Researcher: The target is Late expression factor 11 from Halobacteria: MTEYGNSEQERQQRDFETVVEAVLRDAVELFESQKHTNLTTLHRAKDKFVTYAIDMYAVQSVSCEIVDKPANPRLIIEKRAVNMFKQRYNNHNNNGTDIPLS

The starting minibinder is: MSEEEDLEIFEELLEEIARLFEELEYEIETGIGSVGEFKRLLKEIARELQKARAYAREGRREEFYREMREIRNLLEEVKEYERRERRRRRR

Here is the predicted structure of the unmutated complex.
Amino acid sequence: MTEYGNSEQERQQRDFETVVEAVLRDAVELFESQKHTNLTTLHRAKDKFVTYAIDMYAVQSVSCEIVDKPANPRLIIEKRAVNMFKQRYNNHNNNGTDIPLS
Amino acid sequence: MSEEEDLEIFEELLEEIARLFEELEYEIETGIGSVGEFKRLLKEIARELQKARAYAREGRREEFYREMREIRNLLEEVKEYERRERRRRRR
Repeated sequence: MTEYGNSEQERQQRDFETVVEAVLRDAVELFESQKHTNLTTLHRAKDKFVTYAIDMYAVQSVSCEIVDKPANPRLIIEKRAVNMFKQRYNNHNNNGTDIPLS
Repeated sequence: MSEEEDLEIFEELLEEIARLFEELEYEIETGIGSVGEFKRLLKEIARELQKARAYAREGRREEFYREMREIRNLLEEVKEYERRERRRRRR
């Protein structure tokens, strides 16, 4: 529960869902820019993707006040990043569909 | 390809900064000591990181490396400040 309710605080506040969505989108963009690299080690690519998301969240938590945080924000970010990576990169590889690697 | 090297360097620095932020998180959240000065420096580091990322995305290598150097200078300031604060708490 926040004690502040004025509009100026909204400029400095970001809710957890918005921050995580932005961080994950940034992580996708970063790893897509590395698409000249083959999928040589899928586990390593997943680990780097997840680590980047967690690291950028830590940076955002310093930049702004994050509200509506769950009890275990790092765990939730980790699970969402893993799921997003699997849906975006594993499913495309496994199904032989377009891979956002270009 | 220099773009891949730039991103790798960025990721290494980001990891270093994130670990520093996590180590200082207790001091930041509890308000022990000179949290205001830590917060200001850390916010500046975060802002400069986003600039460096944008420069890397745009392929502006000179600006990217200039920002990376600035970030490392700010990191040194934070580490020096942290070291001084720990000595003061000893009193």

Modeller: All structures and outcomes here are computed predictions, not assay measurements.

Researcher: True or false: leucine in place of the binder's Glu22 would favor binding.

Modeller: True, as predicted. Glu22 has no steady target contact, whereas leucine rests against the target's Arg74. Either that packing or the removal of an acid facing a partly acidic surface may help. This candidate becomes the parent, the design that further changes build on.

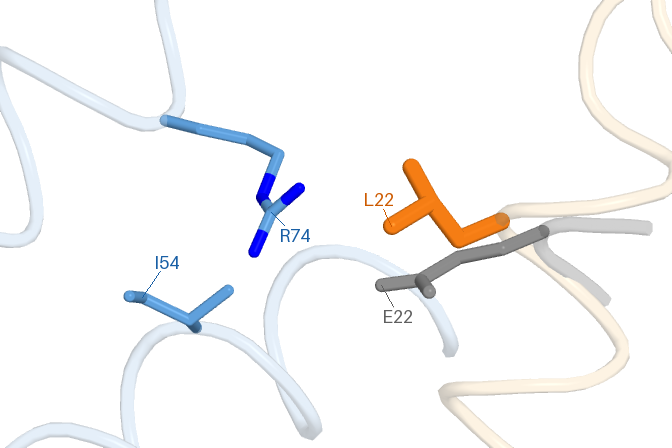
Leucine (orange) in place of Glu22 (gray), with target Ile54 and Arg74 (blue). Dashes in these pictures mark polar contacts in a single prediction; a bond that most other predictions lack is treated as absent in the text.

Researcher: Do tyrosine in place of Phe10 and serine in place of Leu22 hurt or help?

Modeller: They hurt predicted binding, so the parent stays. Either ring at position 10 meets the target's Tyr52, but the short serine hardly reaches target Arg74. The cost could come from lost packing or from accommodating the new ring hydroxyl.

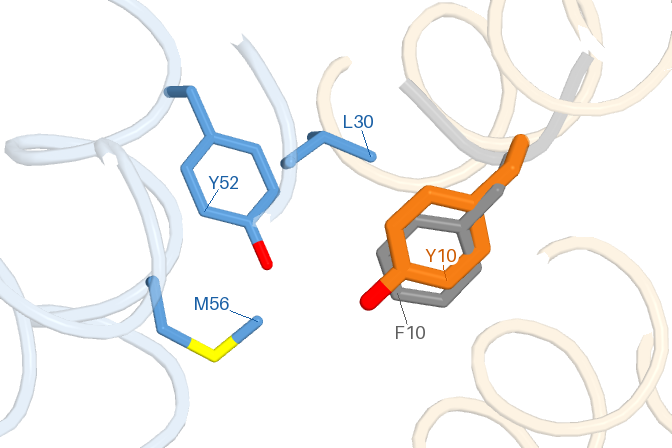
Tyrosine in place of Phe10, with target Leu30, Tyr52 and Met56.

Researcher: Any benefit from isoleucine in place of Leu14 and tyrosine in place of Arg53?

Modeller: None; they are a large predicted liability. In the parent, Leu14 nestles against target Tyr52, Asp55 and Met56, while Arg53 forms a salt bridge with target Asp26, touches Leu30 and hydrogen-bonds to Tyr52. The candidate cannot be placed reliably, so altered branching and lost charge are only possible causes.

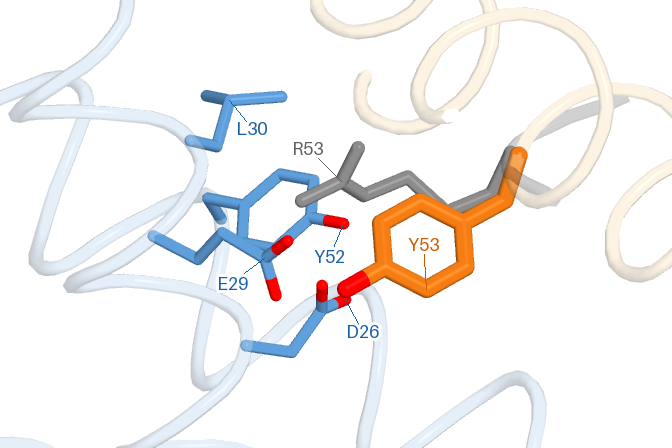
Tyrosine in place of Arg53, overlaid on the parent's pose, with target Asp26, Glu29, Leu30 and Tyr52.

Researcher: True or false: serine in place of Glu15 and arginine in place of Lys43 strengthen binding.

Modeller: True, modelled binding improves, and both carry forward. Glu15 touches target Thr51 but lies near the like-charged Asp55, a repulsion serine presumably relieves. Arg43 keeps lysine's contact with target Val62 and adds Arg11, despite their shared positive charge. Neither change can be credited alone.

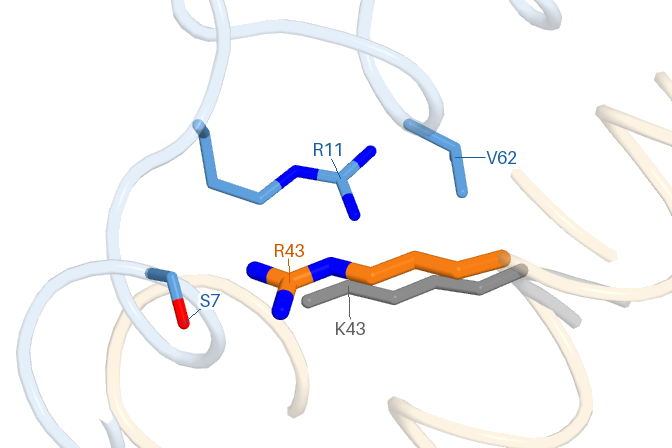
Arginine in place of Lys43, with target Ser7, Arg11 and Val62.

Researcher: Will alanine in place of Glu4, phenylalanine in place of Leu7 and aspartate in place of Glu25 let the binder engage more strongly?

Modeller: No, less strongly in the prediction. Position 4 still only grazes target Gln34, and Phe7 adds target Ser33 to Leu30 and Gln34. However, the shorter Asp25 loses the salt bridge to target Arg74, which may contribute, and the binder's Arg43 leaves target Arg11.

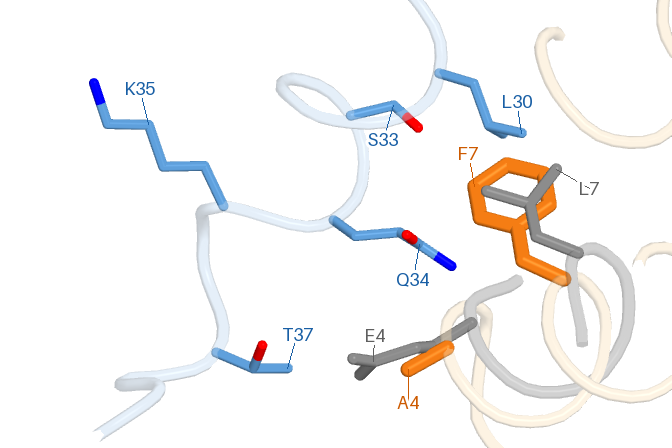
Phenylalanine in place of Leu7 and alanine in place of Glu4, with target Leu30, Ser33, Gln34, Lys35 and Thr37.

Researcher: How does binding shift, if at all, with arginine in place of both Leu14 and Leu22, and valine in place of Gln50?

Modeller: It is predicted to shift sharply downward. The parent's Leu22 only brushes target Arg74, and its Gln50 skims target Val59, Gln60 and Ser63. Putting a charge where Leu14 meets target Tyr52 and Met56 is a plausible cause, but there is no trustworthy bound structure to check.

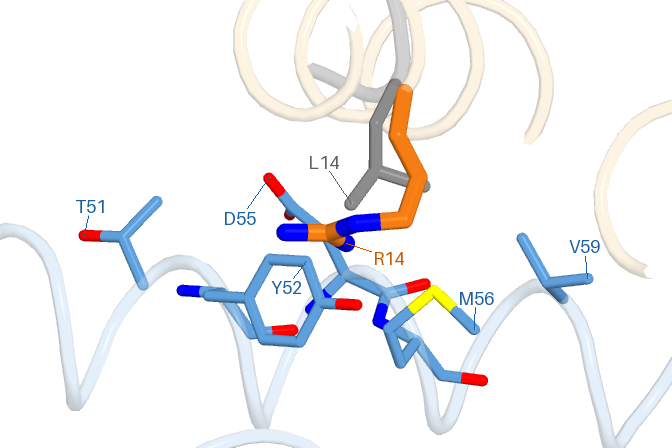
Arginine in place of Leu14, overlaid on the parent's pose, with target Thr51, Tyr52, Asp55, Met56 and Val59.

Researcher: True or false: phenylalanine in place of Leu7, alone, would favor binding.

Modeller: False; it is expected to disfavor binding. Both side chains lie against target Leu30 and Gln34, so the contacts don't explain the loss. The rigid ring may simply fit less well.

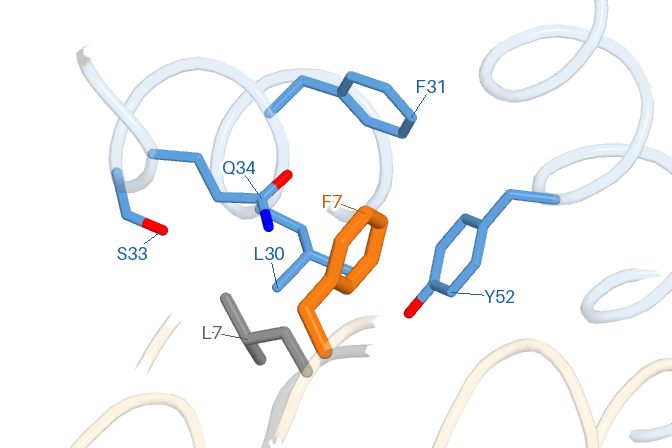
Phenylalanine in place of Leu7, with target Leu30, Phe31, Ser33, Gln34 and Tyr52.

Researcher: Does arginine in place of Lys39 hurt or help?

Modeller: Neither, by prediction, so the parent keeps lysine. Neither residue holds a target contact, and the charge is conserved. The binder's Glu11 slips off target Leu30 without evident cost.

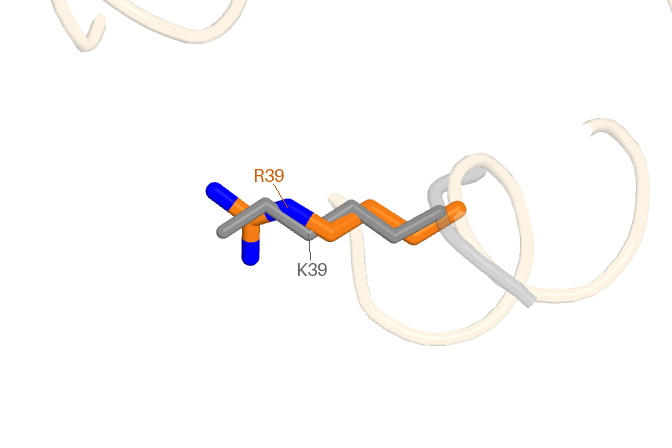
Arginine in place of Lys39, with no target residue close enough to draw.

Researcher: Any benefit from alanine in place of Glu4, glutamine in place of Thr30 and isoleucine in place of Arg57?

Modeller: None; computed binding is far weaker. Ala4 and Gln30 make no lasting target contact. Ile57 lies against target Glu29, Leu30 and Ser33 but cannot keep arginine's salt bridge to Glu29, which may matter. The binder's Phe10 and Glu11 lose their packing against target Tyr52 and Leu30 respectively, and its Leu42 replaces Arg43 against target Val62.

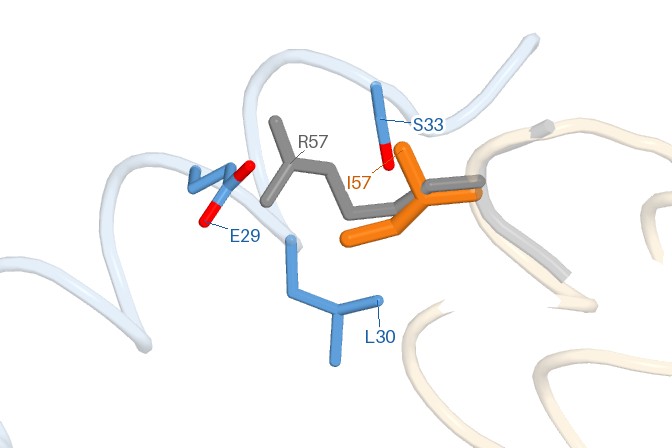
Isoleucine in place of Arg57, with the parent overlaid on the new pose, and target Glu29, Leu30 and Ser33.

Researcher: True or false: glycine in place of Glu4, asparagine in place of Glu11 and valine in place of Ala18 strengthen binding.

Modeller: False; predicted binding weakens. Glu11 touches target Leu30, hydrogen-bonds to Gln34 and pairs with Lys48, whereas the shorter, neutral asparagine makes only glancing contacts. Val18 adds target Ala58 to Asp55, and Gly4 holds no contact. The lost polar bonds are a likely cause, though glycine could also loosen the helix.

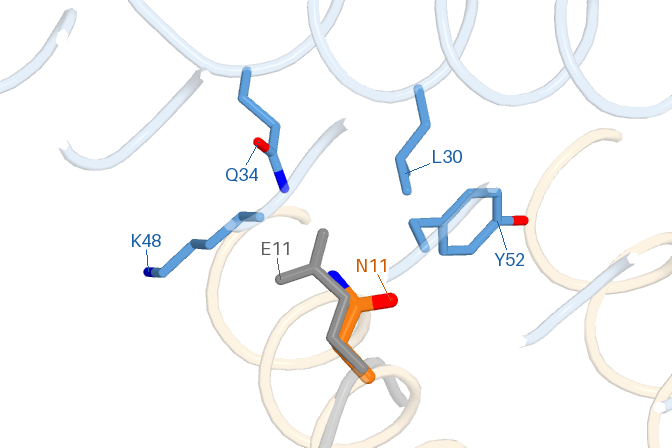
Asparagine in place of Glu11, with target Leu30, Gln34, Lys48 and Tyr52.

Researcher: Will isoleucine in place of Arg57, alone, let the binder engage more strongly?

Modeller: No, far less strongly, as modelled. Packing against target Glu29, Leu30 and Ser33 again replaces the salt bridge. The binder's first helix also rearranges its contacts: Leu7 leaves target Leu30, Phe10 moves from target Tyr52 to Leu30, Glu11 does the reverse, and Ser15 hydrogen-bonds to target Asp55. In this parent, the new contacts apparently cannot repay those lost.

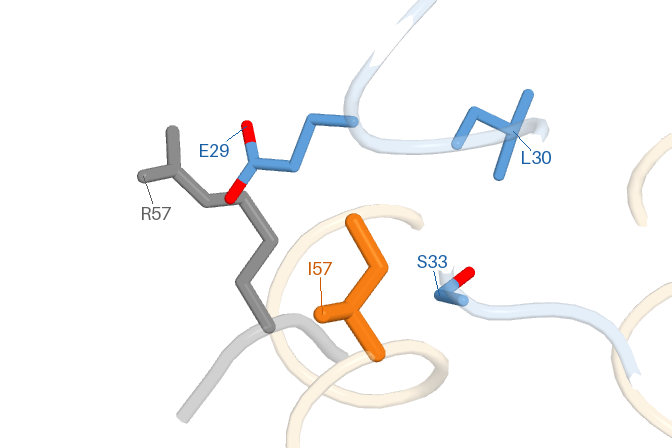
Isoleucine in place of Arg57, with target Glu29, Leu30 and Ser33.

Researcher: How does binding shift, if at all, with glutamine in place of Leu22?

Modeller: Predicted binding hardly shifts, and leucine stays. Both only skim target Arg74. This suggests that leucine's earlier benefit owes more to removing glutamate than to hydrophobic packing.

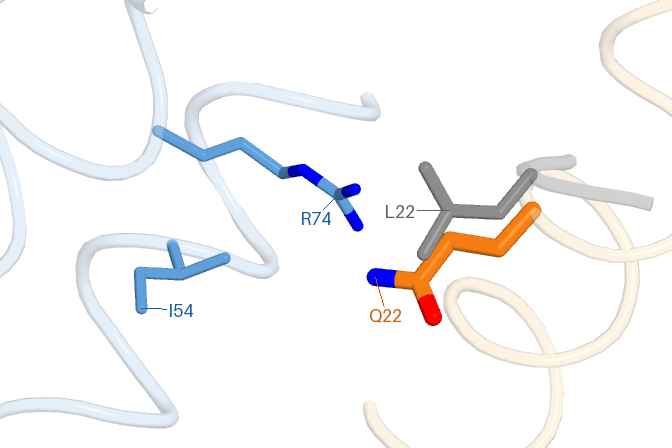
Glutamine in place of Leu22, with target Ile54 and Arg74.

Researcher: True or false: leucine in place of the binder's Glu29 and tyrosine in place of Leu49 would favor binding.

Modeller: False; they are predicted to disfavor it heavily. The parent's Glu29 lightly touches target Lys69, as its Leu49 does target Val59. Tyrosine might crowd the interface, but without a dependable pose the cause remains unclear.

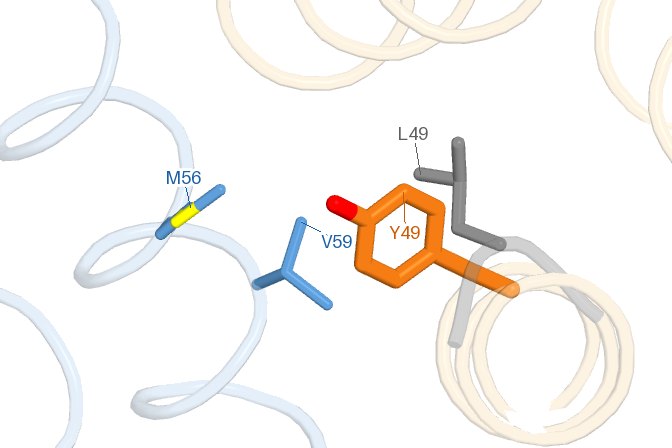
Tyrosine in place of Leu49, with target Met56 and Val59.

Researcher: Do proline in place of Met1, valine in place of Leu20 and isoleucine in place of Arg57 hurt or help?

Modeller: They hurt computed binding. Positions 1 and 20 have no stable target contact before or after. Ile57 meets target Glu29 and Ser33 without the salt bridge, again a possible cost. The binder's Leu7 moves from target Leu30 to Ser33, its Phe10 moves from target Tyr52 to Leu30, and its Glu11 leaves Leu30.

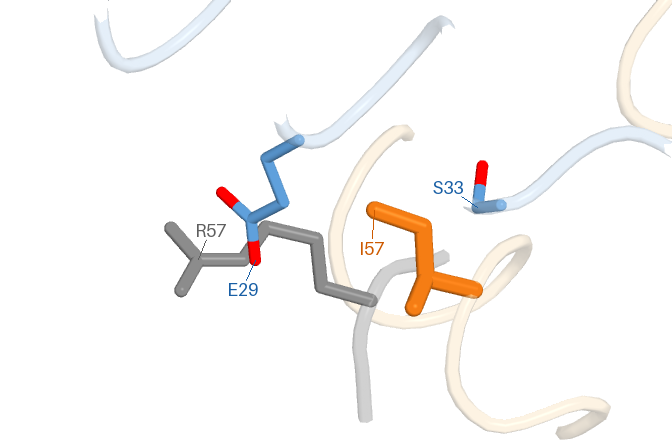
Isoleucine in place of Arg57, with target Glu29 and Ser33.

Researcher: Any benefit from valine in place of Ala18 and tyrosine in place of Leu22?

Modeller: No predicted benefit and no harm, so the parent stands. Val18 reaches target Ala58 as well as Asp55, and Tyr22 leans on and hydrogen-bonds to target Arg74, which leucine only grazes. Added contacts need not bring a net gain.

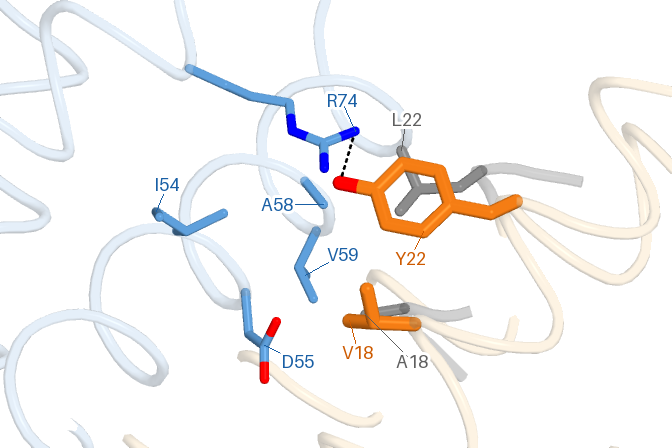
Valine in place of Ala18 and tyrosine in place of Leu22, with target Ile54, Asp55, Ala58, Val59 and Arg74.

Researcher: True or false: arginine in place of Lys39, leucine in place of Ala56 and isoleucine in place of Arg57 strengthen binding.

Modeller: True, predicted binding improves, and all three are kept. Arg39 still lacks a steady contact, but Leu56 reaches target Gln34, which alanine does not, while Ile57 trades the salt bridge for target Glu29, Leu30 and Ser33 packing. The binder's Leu7 and Glu11 leave target Leu30, its Phe10 moves there from target Tyr52, and Glu11 now touches and hydrogen-bonds to Tyr52. Since Arg39 alone is neutral and Ile57 alone very harmful, Leu56 may complete a nonpolar patch that makes isoleucine worthwhile, though no candidate isolates it.

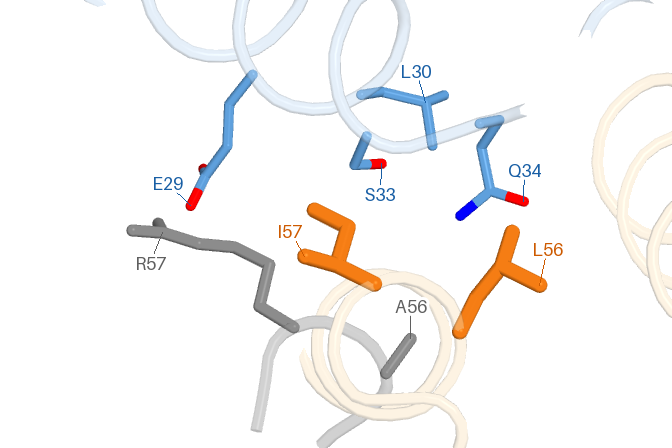
Isoleucine in place of Arg57 and leucine in place of Ala56, with target Glu29, Leu30, Ser33 and Gln34.

Researcher: Which design is best overall?

Modeller: That last candidate, with a confidently modelled interface and far better predicted binding than the start. It carries Ser15, Leu22, Arg39, Arg43, Leu56 and Ile57: MSEEEDLEIFEELLSEIARLFLELEYEIETGIGSVGEFRRLLREIARELQKARAYLIEGRREEFYREMREIRNLLEEVKEYERRERRRRRR

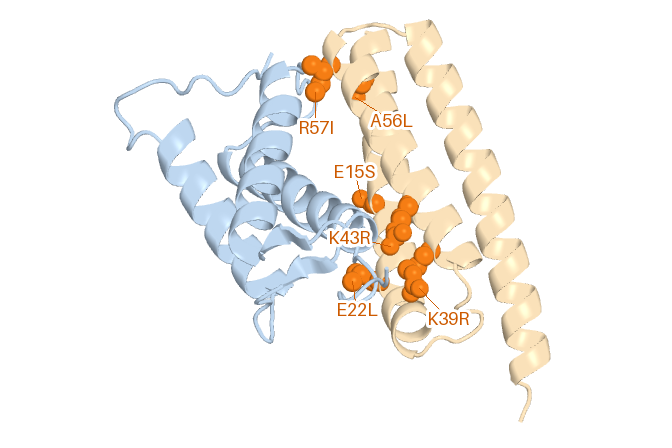
The final complex, with the target pale blue, the binder pale orange and side chains that differ from the start as orange spheres.

Researcher: What does this target want from a binder?

Modeller: The predictions favor a nonpolar center, with the binder's Leu14 against target Asp55 and Met56, and its Phe21 and Leu49 against target Val59. Alongside, the binder's Leu7, Phe10 and Arg43 meet target Gln34, Leu30 and Val62 respectively.

They also favor complementary charges: Glu11 for target Lys48, Arg53 for target Asp26 and Glu29, and neutral residues at binder positions 15 and 22. Position 57 suits arginine, for target Glu29, or isoleucine when accompanied by Leu56 and Arg39.

They disfavor phenylalanine at 7 and isoleucine at 57 on its own. Less certainly, because these changes come in groups, they argue against replacing the binder's Leu14 or Arg53, shortening its Glu11 or Glu25, or enlarging its Leu49.